The target is a tail assembly chaperone from Pseudomonas; the sequence used, which may be one domain of it, is: MAKISFQQNPTFKVDVEIPRVGGSAVKVPFTFNYLNRDQLAEFTDAEIQYSKEISDLIKDEQPSVKEVSAKAEEFQFDQLKKAINSWGFSEDLTDDNLRAVIRSAVAVPIAILDAYKGAYNKAREGNLPA
The binder is a nanobody, numbered straight along the chain as shown, and it begins as: EVQLVESGGGLVQPGGSLRLSCTTSTSLLSVYIMGWYRQAPGKQRELVASILSSGVKGYADSMKGRFTISRDNARNTVFLEMNNLTTEDTAVYYCNAAVANSQGYIVAYWGQGTQVTVSS

This is the structural model for those sequences.
């Protein structure tokens, strides 16, 4: 009889609906890194801190759209670099190509991050008490 | 230029719950961030919760676990669900939205506020 390990797989696969300008969304397969509970907490804390920083910047100053967009792109780069193991785009997964994907359309990095977080939320909803 | 209308405030007993609503005159798809702030008498206005266009949420530490921010893009409305209220939550609650102006700057707009009173 085979023994069952408590270790989780280091990655999981998700088909991500990627928005396309002027067209229908396209499904792109992604492999995402599994983050353990501590790593996921750090990932979530970074989101909360980023939200506070943007709120304070806008409340206290009148920043340009370009300035806010640049901060969003850098935050999304940091998060996606942690989340993505591999992707189904024809281009290689490199830092330059990841930045190009983020800059290609506002909705694209959001869709990828939502898909990543959605996979964890579905697992937690099935395992959490009411 | 952008108008915000809060509703849902009122009088509630300690331990009670309220749901605040904020409806914008513009599409939430064009709003970078929506937030709830509050101001008690004699105190400075403080952040309660925020939600970015990306869906990322922020909460002040003292509200953690009791308050939830959400949005309904179809109705151009942002909600604040407030649970386990105490007298310390008594304040005027303001909705805030940040939108790009015609000169390429992001400007915050404020609602008129809605009173929340927690009293036995």
């Amino acid at each position: 009889m085979a023994k069952i390990s408590f270790q989780q797989n280091p990655t999981f696969k998700v088909d991500v609906e990627i928005p396309r300008v002027g067209g229908s969304a396209v499904k792109v397969p992604f492999t995402f890194n599994y983050l353990n509970r501590d790593q996921l907490a750090e990932f979530t804390d970074a989101e909360i801190q980023y939200s506070k920083e943007i709120s304070d910047l806008i409340k206290d100053e009148q920043p340009s759209v370009k300035e806010v967009s640049a901060k969003a792109e850098e935050f999304q780069f940091d998060q996606l670099k942690k989340a993505i193991n591999s992707w189904g785009f024809s281009e290689d997964l490199t830092d330059d190509n990841l930045r190009a994907v983020i800059r290609s359309a506002v909705a694209v990095p959001i869709a990828i991050l939502d898909a990543y977080k959605g996979a964890y939320n579905k697992a937690r909803e099935g395992n959490l008490p009411a | 230029e952008v108008q915000l209308v809060e509703s849902g405030g009122g009088l509630v007993q300690p331990g009670g719950s309220l749901r605040l609503s904020c409806t914008t005159s513009t599409s939430l798809l064009s709003v970078y961030i929506m937030g709830w702030y509050r101001q008690a008498p004699g105190k400075q206005r403080e952040l309660v919760a925020s939600i970015l266009s990306s869906g990322v949420k922020g909460y002040a530490d003292s509200m953690k676990g009791r308050f939830t921010i959400s949005r309904d893009n179809a109705r151009n409305t942002v909600f604040l669900e407030m649970n386990n209220l105490t007298t310390e939550d008594t304040a005027v609650y303001y909705c805030n939205a940040a939108v790009a102006n015609s000169q390429g700057y992001i400007v915050a707009y404020w609602g008129q506020g809605t009173q929340v009173t927690v009293s036995s």
Every pose, contact and outcome below is the output of a structure prediction model; none of it has been measured in an assay.

The first variant carries two changes, S54->I in CDR2 and Y105->N in CDR3. The model finds no dependable placement for the starting nanobody, so what S54 and Y105 touch cannot be said. Predicted binding is unchanged, and the starting design remains the current lead. The variant has no trustworthy pose either, so the contacts offer no explanation. A greasy side chain at 54 and a small polar one at 105 are, together, not enough to fix the binder in place.

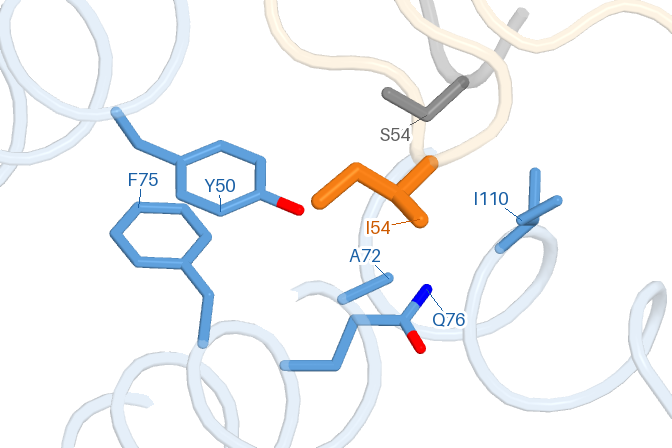
Close-up of S54->I, with the old side chain in gray, the new one in orange and the target's Y50, A72, F75, Q76 and I110 in blue. These views use one predicted model apiece and draw its polar contacts as dashes; the discussion ignores those that don't recur across predictions.

The same two positions change again, now as S54->T and Y105->R. As before, the old residues have no reliable contacts to report. This variant is more likely to bind, by the model, and becomes the current lead. A readable pose appears: the binder's T54 rests against the target's Y50, A72 and Q76, and R105 lies against S64. Threonine is slightly larger than serine and arginine is long and charged, so each probably offers more to hold on with, but the two effects cannot be separated.

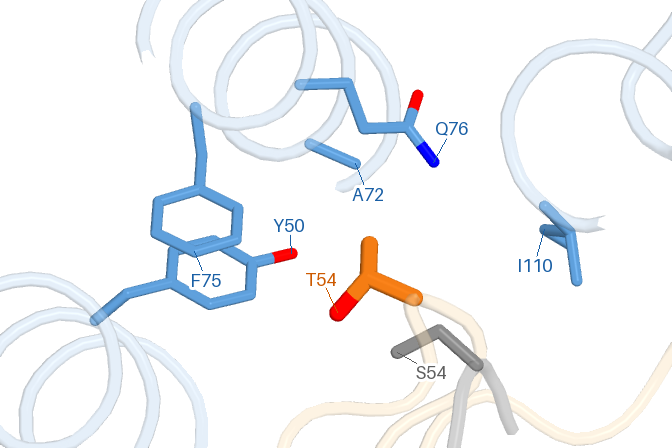
Close-up of S54->T near the target's Y50, A72, F75, Q76 and I110.

Next come L52->W in CDR2 and G104->Y in CDR3. In the current lead, L52 sits against the target's Y50, S51 and I54, while G104 shares a backbone-to-backbone hydrogen bond with V65. The variant is far less likely to bind, by the model, and is set aside. The confident pose disappears, leaving no new contacts to read. Both newcomers are much bulkier than the residues they replace, so crowding is a plausible cause, though the result does not say at which position.

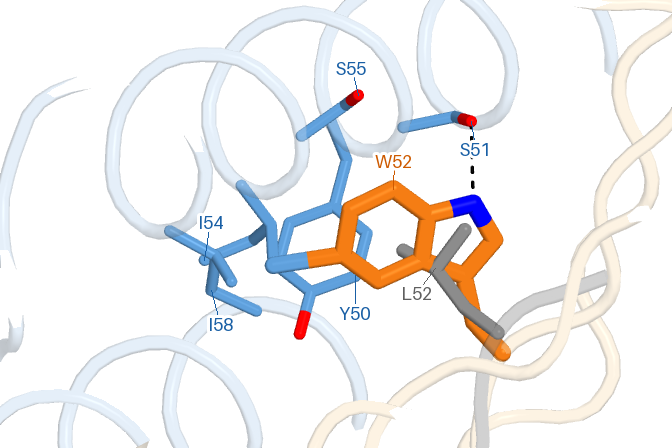
Close-up of L52->W near the target's Y50, S51, I54, S55 and I58.

Two CDR2 glycines are replaced in the following variant, G55->N and G58->R. G55 has only a marginal contact with the target's K117, and G58 a marginal one with S51. The variant strongly outperforms the current lead in silico and takes its place. N55 now hydrogen-bonds to D114, and R58 hydrogen-bonds to S51 while lying along S51 and K52. Elsewhere, T54 gains a hydrogen bond to Y50 but leaves A72 and Q76, and the binder's I106 reaches S64. Glycine has no side chain to offer, so the likely gain is polar reach; how much each change contributes is unknown.

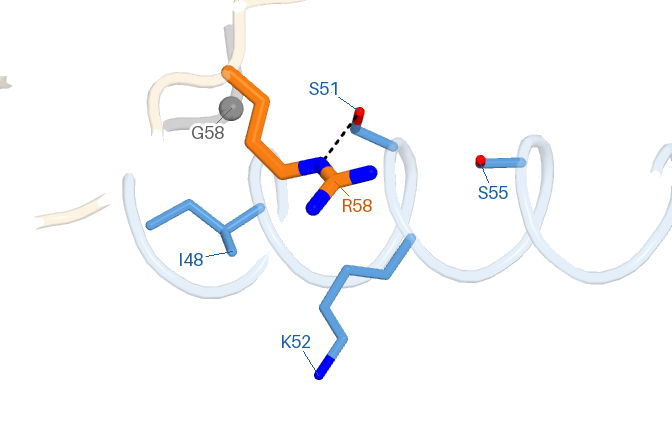
Close-up of G58->R near the target's I48, S51, K52 and S55.

Three changes follow: Y32->F in CDR1, with A100->G and G104->K in CDR3. Y32 lies against the target's V65, A100 just meets V65, and G104 has slight contact with P63, S64 and V65. Predicted binding is reduced, and the current lead stays. Yet F32 covers both V65 and V68, G100 keeps its faint contact, and K104 makes a backbone-to-backbone hydrogen bond with V65. T54 returns to A72 and Q76, and R105 hydrogen-bonds to the backbone of Q62, while R58 loses its hydrogen bond to S51. With more gained than lost, the contacts do not explain the drop.

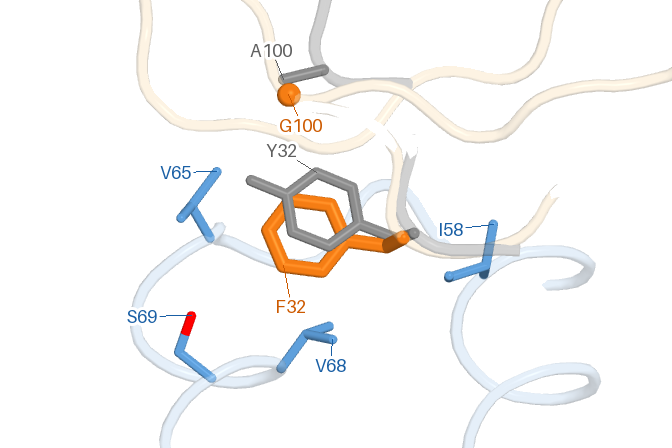
Close-up of Y32->F and A100->G near the target's I58, V65, V68 and S69.

The next variant pairs N55->G with I106->V. N55 holds the hydrogen bond to the target's D114; I106, in CDR3, nestles against I58, S64, V65 and V68 and shares a backbone-to-backbone hydrogen bond with P63. Predicted binding is greatly reduced, so neither change is kept. G55 has no lasting contact, whereas V106 loses only S64. Further off, Y32 lets go of V65, and T54 loses both its contact and its hydrogen bond with Y50. Glycine cannot supply the side-chain hydrogen bond that asparagine made, which probably hurts, although the valine came with it.

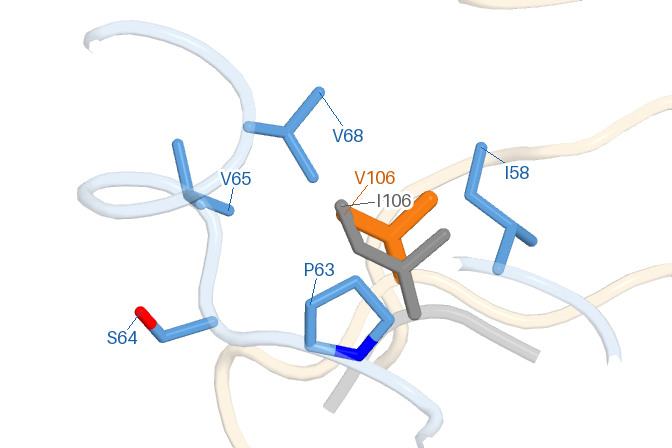
Close-up of I106->V near the target's I58, P63, S64, V65 and V68.

Now L52->Q, I106->H and V107->L are tried together. L52 rests on the target's Y50, S51 and I54; I106 has the greasy contacts and backbone bond just described; V107 touches Q62. The variant underperforms by a wide margin in silico, and the current lead is unchanged. No reliable pose survives. Glutamine and histidine put polar groups where greasy side chains had met the target's isoleucines and valines, a likely penalty, but the three changes are not separated.

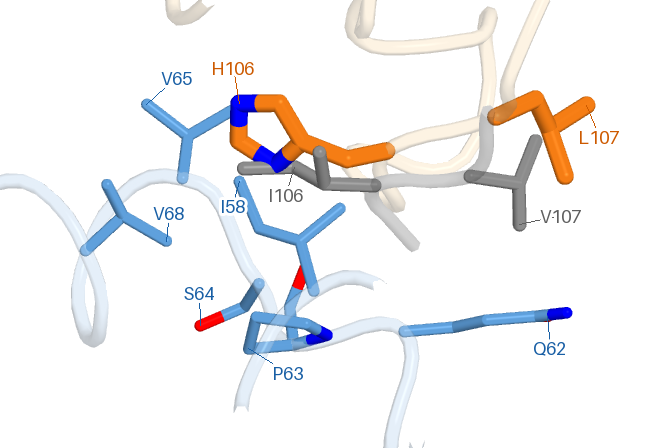
Close-up of I106->H and V107->L near the target's I58, Q62, P63, S64, V65 and V68.

Another CDR2 pair is N55->F with R58->T. N55 hydrogen-bonds to the target's D114, and R58 combines a hydrogen bond to S51 with contact along S51 and K52. This variant is less likely to bind, by the model, and is not carried forward. F55 turns to I110 instead of D114. T58 keeps the hydrogen bond to S51 but not the broader contact, and I106 no longer meets S64. Phenylalanine's side chain cannot hydrogen-bond as asparagine's did, which may account for part of the loss.

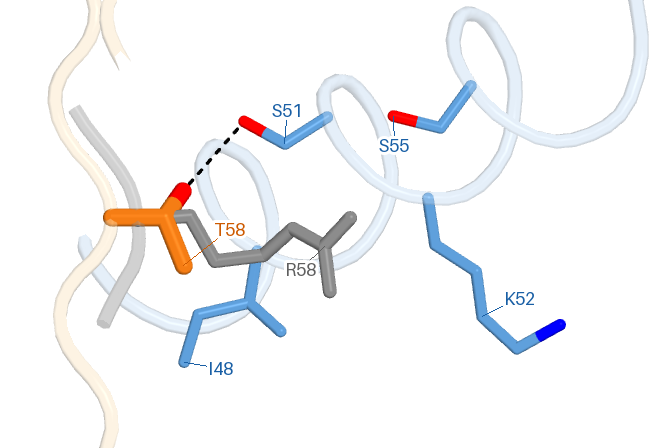
Close-up of R58->T near the target's I48, S51, K52 and S55.

The changes S53->L and I106->G come next. S53 has a faint contact with the target's I110, while I106 fills its place among I58, S64, V65 and V68 and bonds through its backbone to P63. Predicted binding falls sharply, and the current lead holds. L53 finds the target's V106, but the binder's G106 keeps only a trace of contact with P63. R58 also loses its hydrogen bond to S51, and V107 its contact with Q62. With no side chain, glycine cannot fill the greasy space isoleucine occupied, a probable cause that the S53 change leaves unproven.

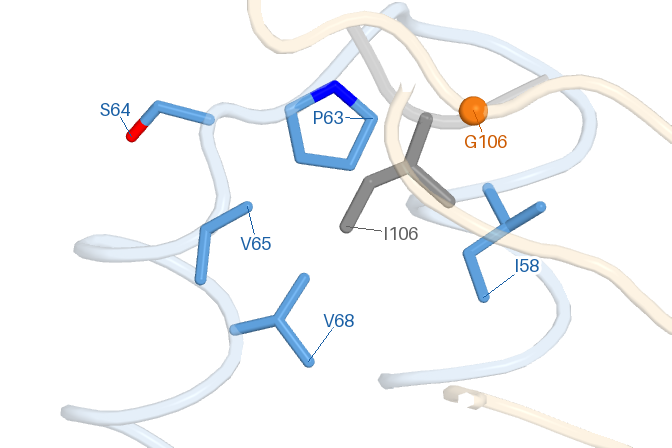
Close-up of I106->G near the target's I58, P63, S64, V65 and V68.

Here R58->Q is combined with I106->V. R58 hydrogen-bonds to the target's S51 and lies along S51 and K52; I106 has the contacts already described. Predicted binding is essentially unchanged, and the current lead is retained. Q58 still hydrogen-bonds to S51 and now rests against I48 and S51. V106 keeps I58, V65, V68 and the backbone bond to P63, while T54 adds A72 and Q76. Both replacements probably pass because they preserve the character of the originals, one polar and one greasy. Since V106 does no visible harm here, the steep drop seen when it accompanied N55->G more likely comes from losing N55.

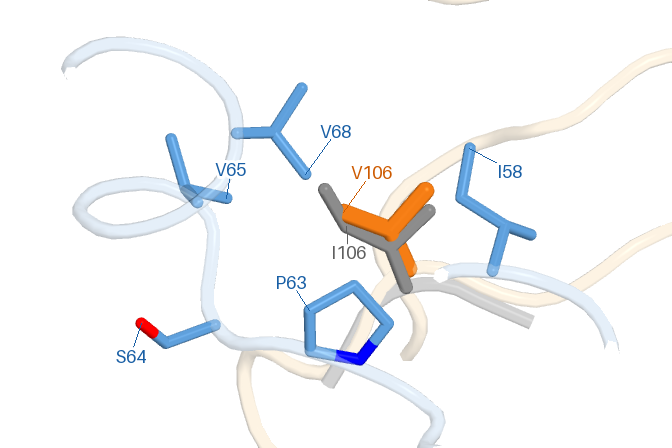
Close-up of I106->V near the target's I58, P63, S64, V65 and V68.

One variant spans all three loops: Y32->L, N55->S and R105->K. Y32 lies against the target's V65, N55 hydrogen-bonds to D114, and R105 rests on Q62 and forms a salt bridge with E67. The variant is much less likely to bind, by the model, and is dropped. L32 shifts to V68, S55 only skims I110 and D114, and K105 has no lasting contact. R58 loses S51 and K52 altogether, though I106 gains P63. Lysine keeps arginine's positive charge yet forms no salt bridge here, so charge alone does not seem sufficient at 105.

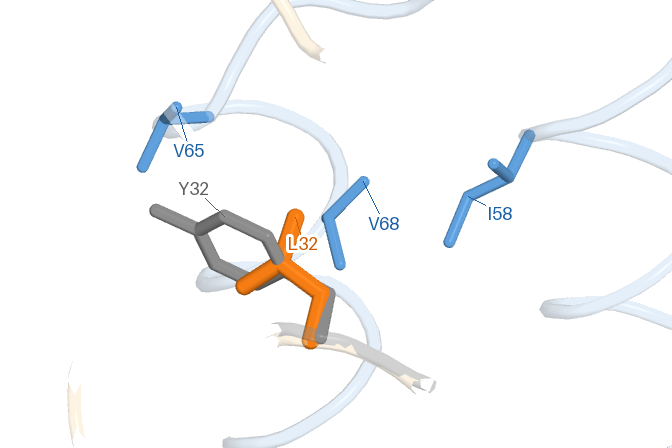
Close-up of Y32->L near the target's I58, V65 and V68.

Attention moves to I33->N in CDR1 and A98->W in CDR3. I33 sits against the target's I54, S55 and I58, and A98 also meets I58. Predicted binding drops heavily, and both changes are discarded. The variant has no dependable pose, so its own contacts are unknown. Asparagine is polar where isoleucine was greasy, and tryptophan is far larger than alanine; either could plausibly disturb the contact around I58.

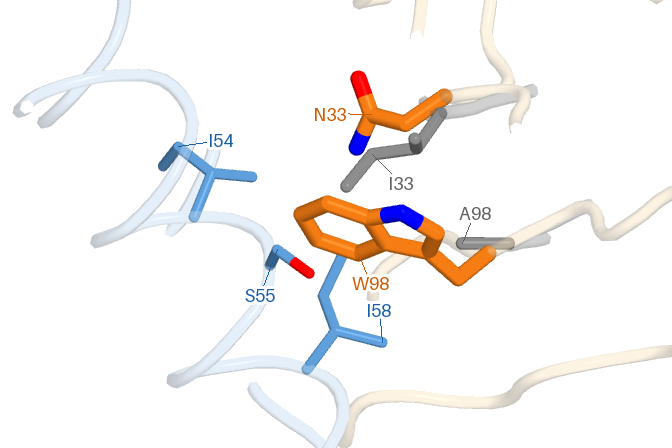
Close-up of A98->W and I33->N near the target's I54, S55 and I58, with the variant laid onto the earlier design's pose.

The next pair is T54->S and R58->E. T54 touches the target's Y50 and hydrogen-bonds to it, and R58 has its hydrogen bond to S51 and contact with S51 and K52. The variant underperforms badly in silico, leaving the current lead in place. Again the pose is lost. Glutamate reverses arginine's charge, but a negative group ought to suit nearby K52, so simple charge matching does not account for the result.

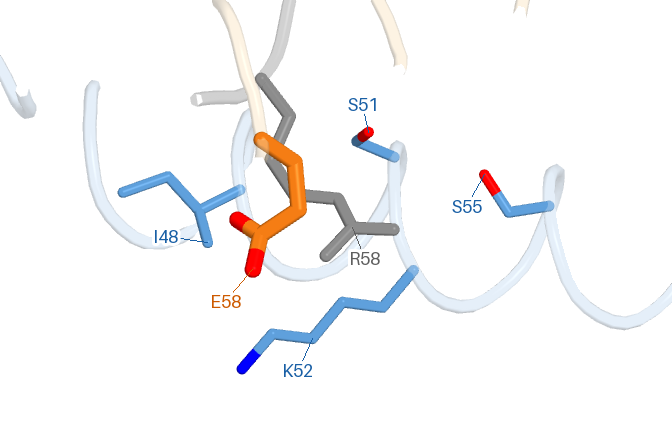
Close-up of R58->E near the target's I48, S51, K52 and S55.

L52->I and R58->Y are then tested together. L52 covers the target's Y50, S51 and I54, and R58 serves S51 and K52 as before. This variant is far less likely to bind, by the model, and goes no further. There is no confident placement to examine. Tyrosine exchanges a long, flexible, charged chain for an aromatic ring, which may suit this spot poorly, but the leucine change could also contribute.

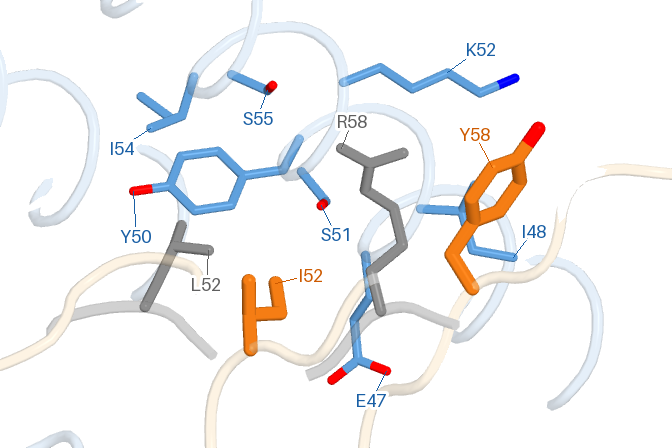
Close-up of R58->Y and L52->I near the target's E47, I48, Y50, S51, K52, I54 and S55.

Position 52 changes once more, as L52->V, alongside A98->F. L52 has its three contacts, Y50, S51 and I54 of the target, and A98 rests on I58. Predicted binding is strongly reduced, and the current lead stands. V52 retains only S51, while F98 touches I58 and K59. The losses spread: Y32 leaves V65, I33 leaves I54, and T54 gives up its hydrogen bond to Y50. Valine is shorter than leucine and probably covers less, while the larger F98 may add strain of its own.

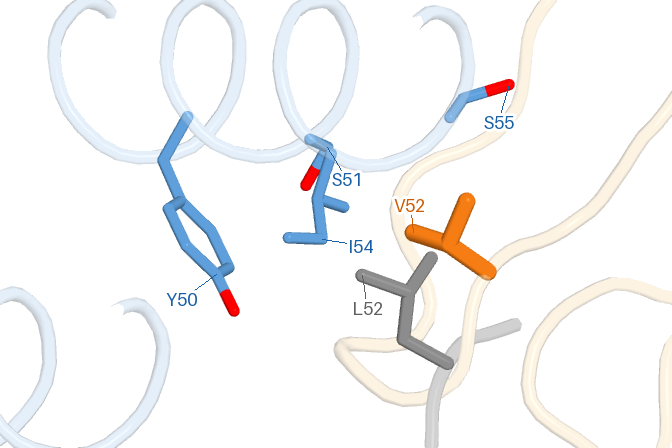
Close-up of L52->V near the target's Y50, S51, I54 and S55.

Three mild-looking changes make up this variant: I33->L in CDR1, S50->A in CDR2 and A108->P in CDR3. I33 lies against the target's I54, S55 and I58; S50 and A108 have only slight contact, with S51 and I58 respectively. The variant outperforms the current lead in silico and replaces it. L33 keeps S55 and I58 but leaves I54, A50 has no lasting contact, and P108 still only brushes I58. T54 gains A72 and I106 gains P63, while R58 loses its hydrogen bond to S51. This mixed exchange does not clearly explain the improvement, nor show which change brings it.

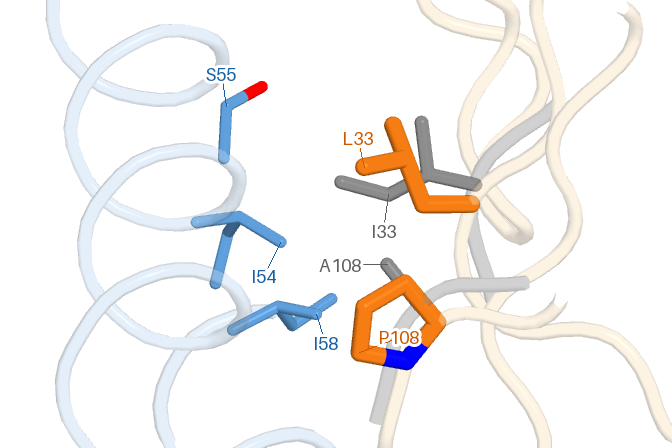
Close-up of I33->L and A108->P near the target's I54, S55 and I58.

On this new lead, Q103->E joins I106->V, both in CDR3. Q103 has no lasting contact, and I106 touches the target's I58, P63, S64, V65 and V68 besides its backbone bond to P63. The model sees no real difference in predicted binding, so the current lead is kept. E103 remains without contact. V106 gives up its side-chain contacts with P63 and S64 but keeps the other three and the backbone bond, and R58 regains its hydrogen bond to S51. Valine is still greasy, which likely explains why it is tolerated again.

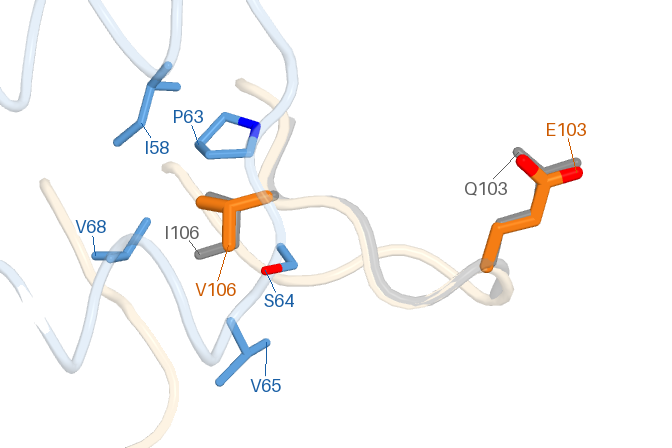
Close-up of I106->V and Q103->E near the target's I58, P63, S64, V65 and V68.

L52->I returns, this time with T54->Y. L52 rests on the target's Y50, S51 and I54, and T54 touches Y50, A72 and Q76 and hydrogen-bonds to Y50. Predicted binding is reduced, and neither change is adopted. I52 loses Y50, and Y54 swings to the target's V106 and I110. L29 also reaches V106, and S53 contacts and hydrogen-bonds to Y50, but Y32 loses V65 and R58 loses K52. Tyrosine is probably too large to take threonine's place, and the new contacts do not make up for it.

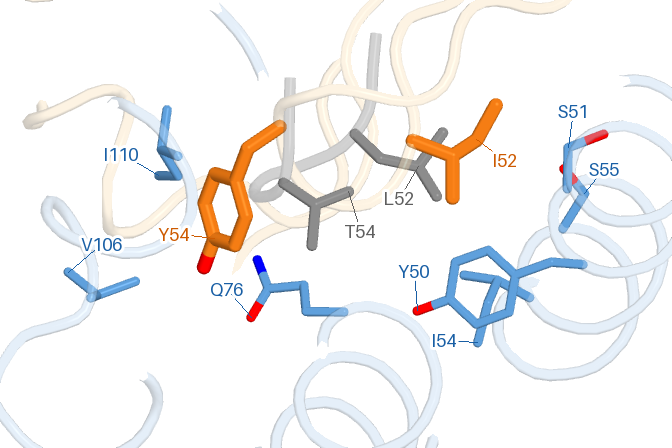
Close-up of T54->Y and L52->I near the target's Y50, S51, I54, S55, Q76, V106 and I110.

The best design overall is therefore the variant that added I33->L, S50->A and A108->P to the earlier S54->T, Y105->R, G55->N and G58->R. By the model it is far more likely to bind than the starting nanobody, and its pose is confident. Its sequence is: EVQLVESGGGLVQPGGSLRLSCTTSTSLLSVYLMGWYRQAPGKQRELVAAILSTNVKRYADSMKGRFTISRDNARNTVFLEMNNLTTEDTAVYYCNAAVANSQGRIVPYWGQGTQVTVSS

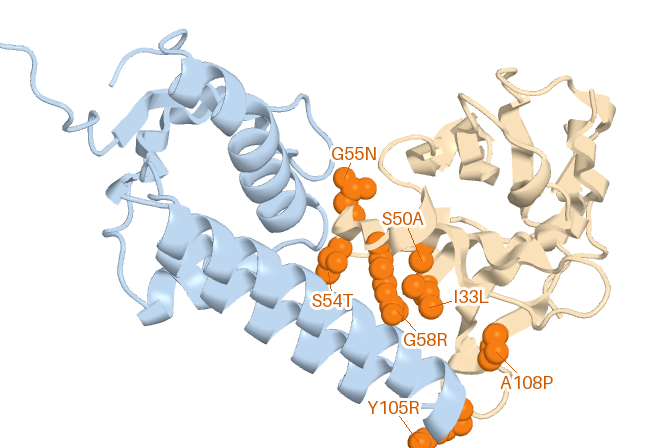
The whole final complex, with the target in pale blue, the binder in pale orange and the side chains that differ from the start as orange spheres.

The predictions favor a binder that covers the target's greasy patch of I54, I58, V65 and V68 and secures its polar surroundings. At the center, position 106 wants a greasy, branched side chain: isoleucine or valine serves, while glycine and histidine appear only in variants that fall far behind. Position 33 accepts isoleucine or leucine, and polar asparagine is best avoided. Leucine is the safest choice at 52, since tryptophan, glutamine, valine and isoleucine all occur in losing variants. Alanine at 98 suits the contact with I58; the larger phenylalanine and tryptophan both accompany large losses. Y32 is worth keeping beside V65 and V68, although its replacements were never tested alone.

Around that patch, the predictions favor asparagine at 55 for its hydrogen bond to D114, and threonine at 54 for Y50, A72 and Q76. Position 58 does well with arginine or glutamine near S51; threonine, glutamate and tyrosine all appear in weaker variants. Arginine at 105 can pair with E67 and also meets Q62 and S64, a role lysine did not fill. G104 is better left small, as both tyrosine and lysine there came with losses. V56, against E47, Y50 and F75, and V107, against Q62, complete the interface, but V56 was never changed and V107 only in company.

Most of these changes were made in groups, so the advice about single positions remains tentative. The broad pattern is firmer: keep the center greasy and well fitted, place polar side chains where they can reach a partner, and avoid bulk or polarity where the existing fit is already close.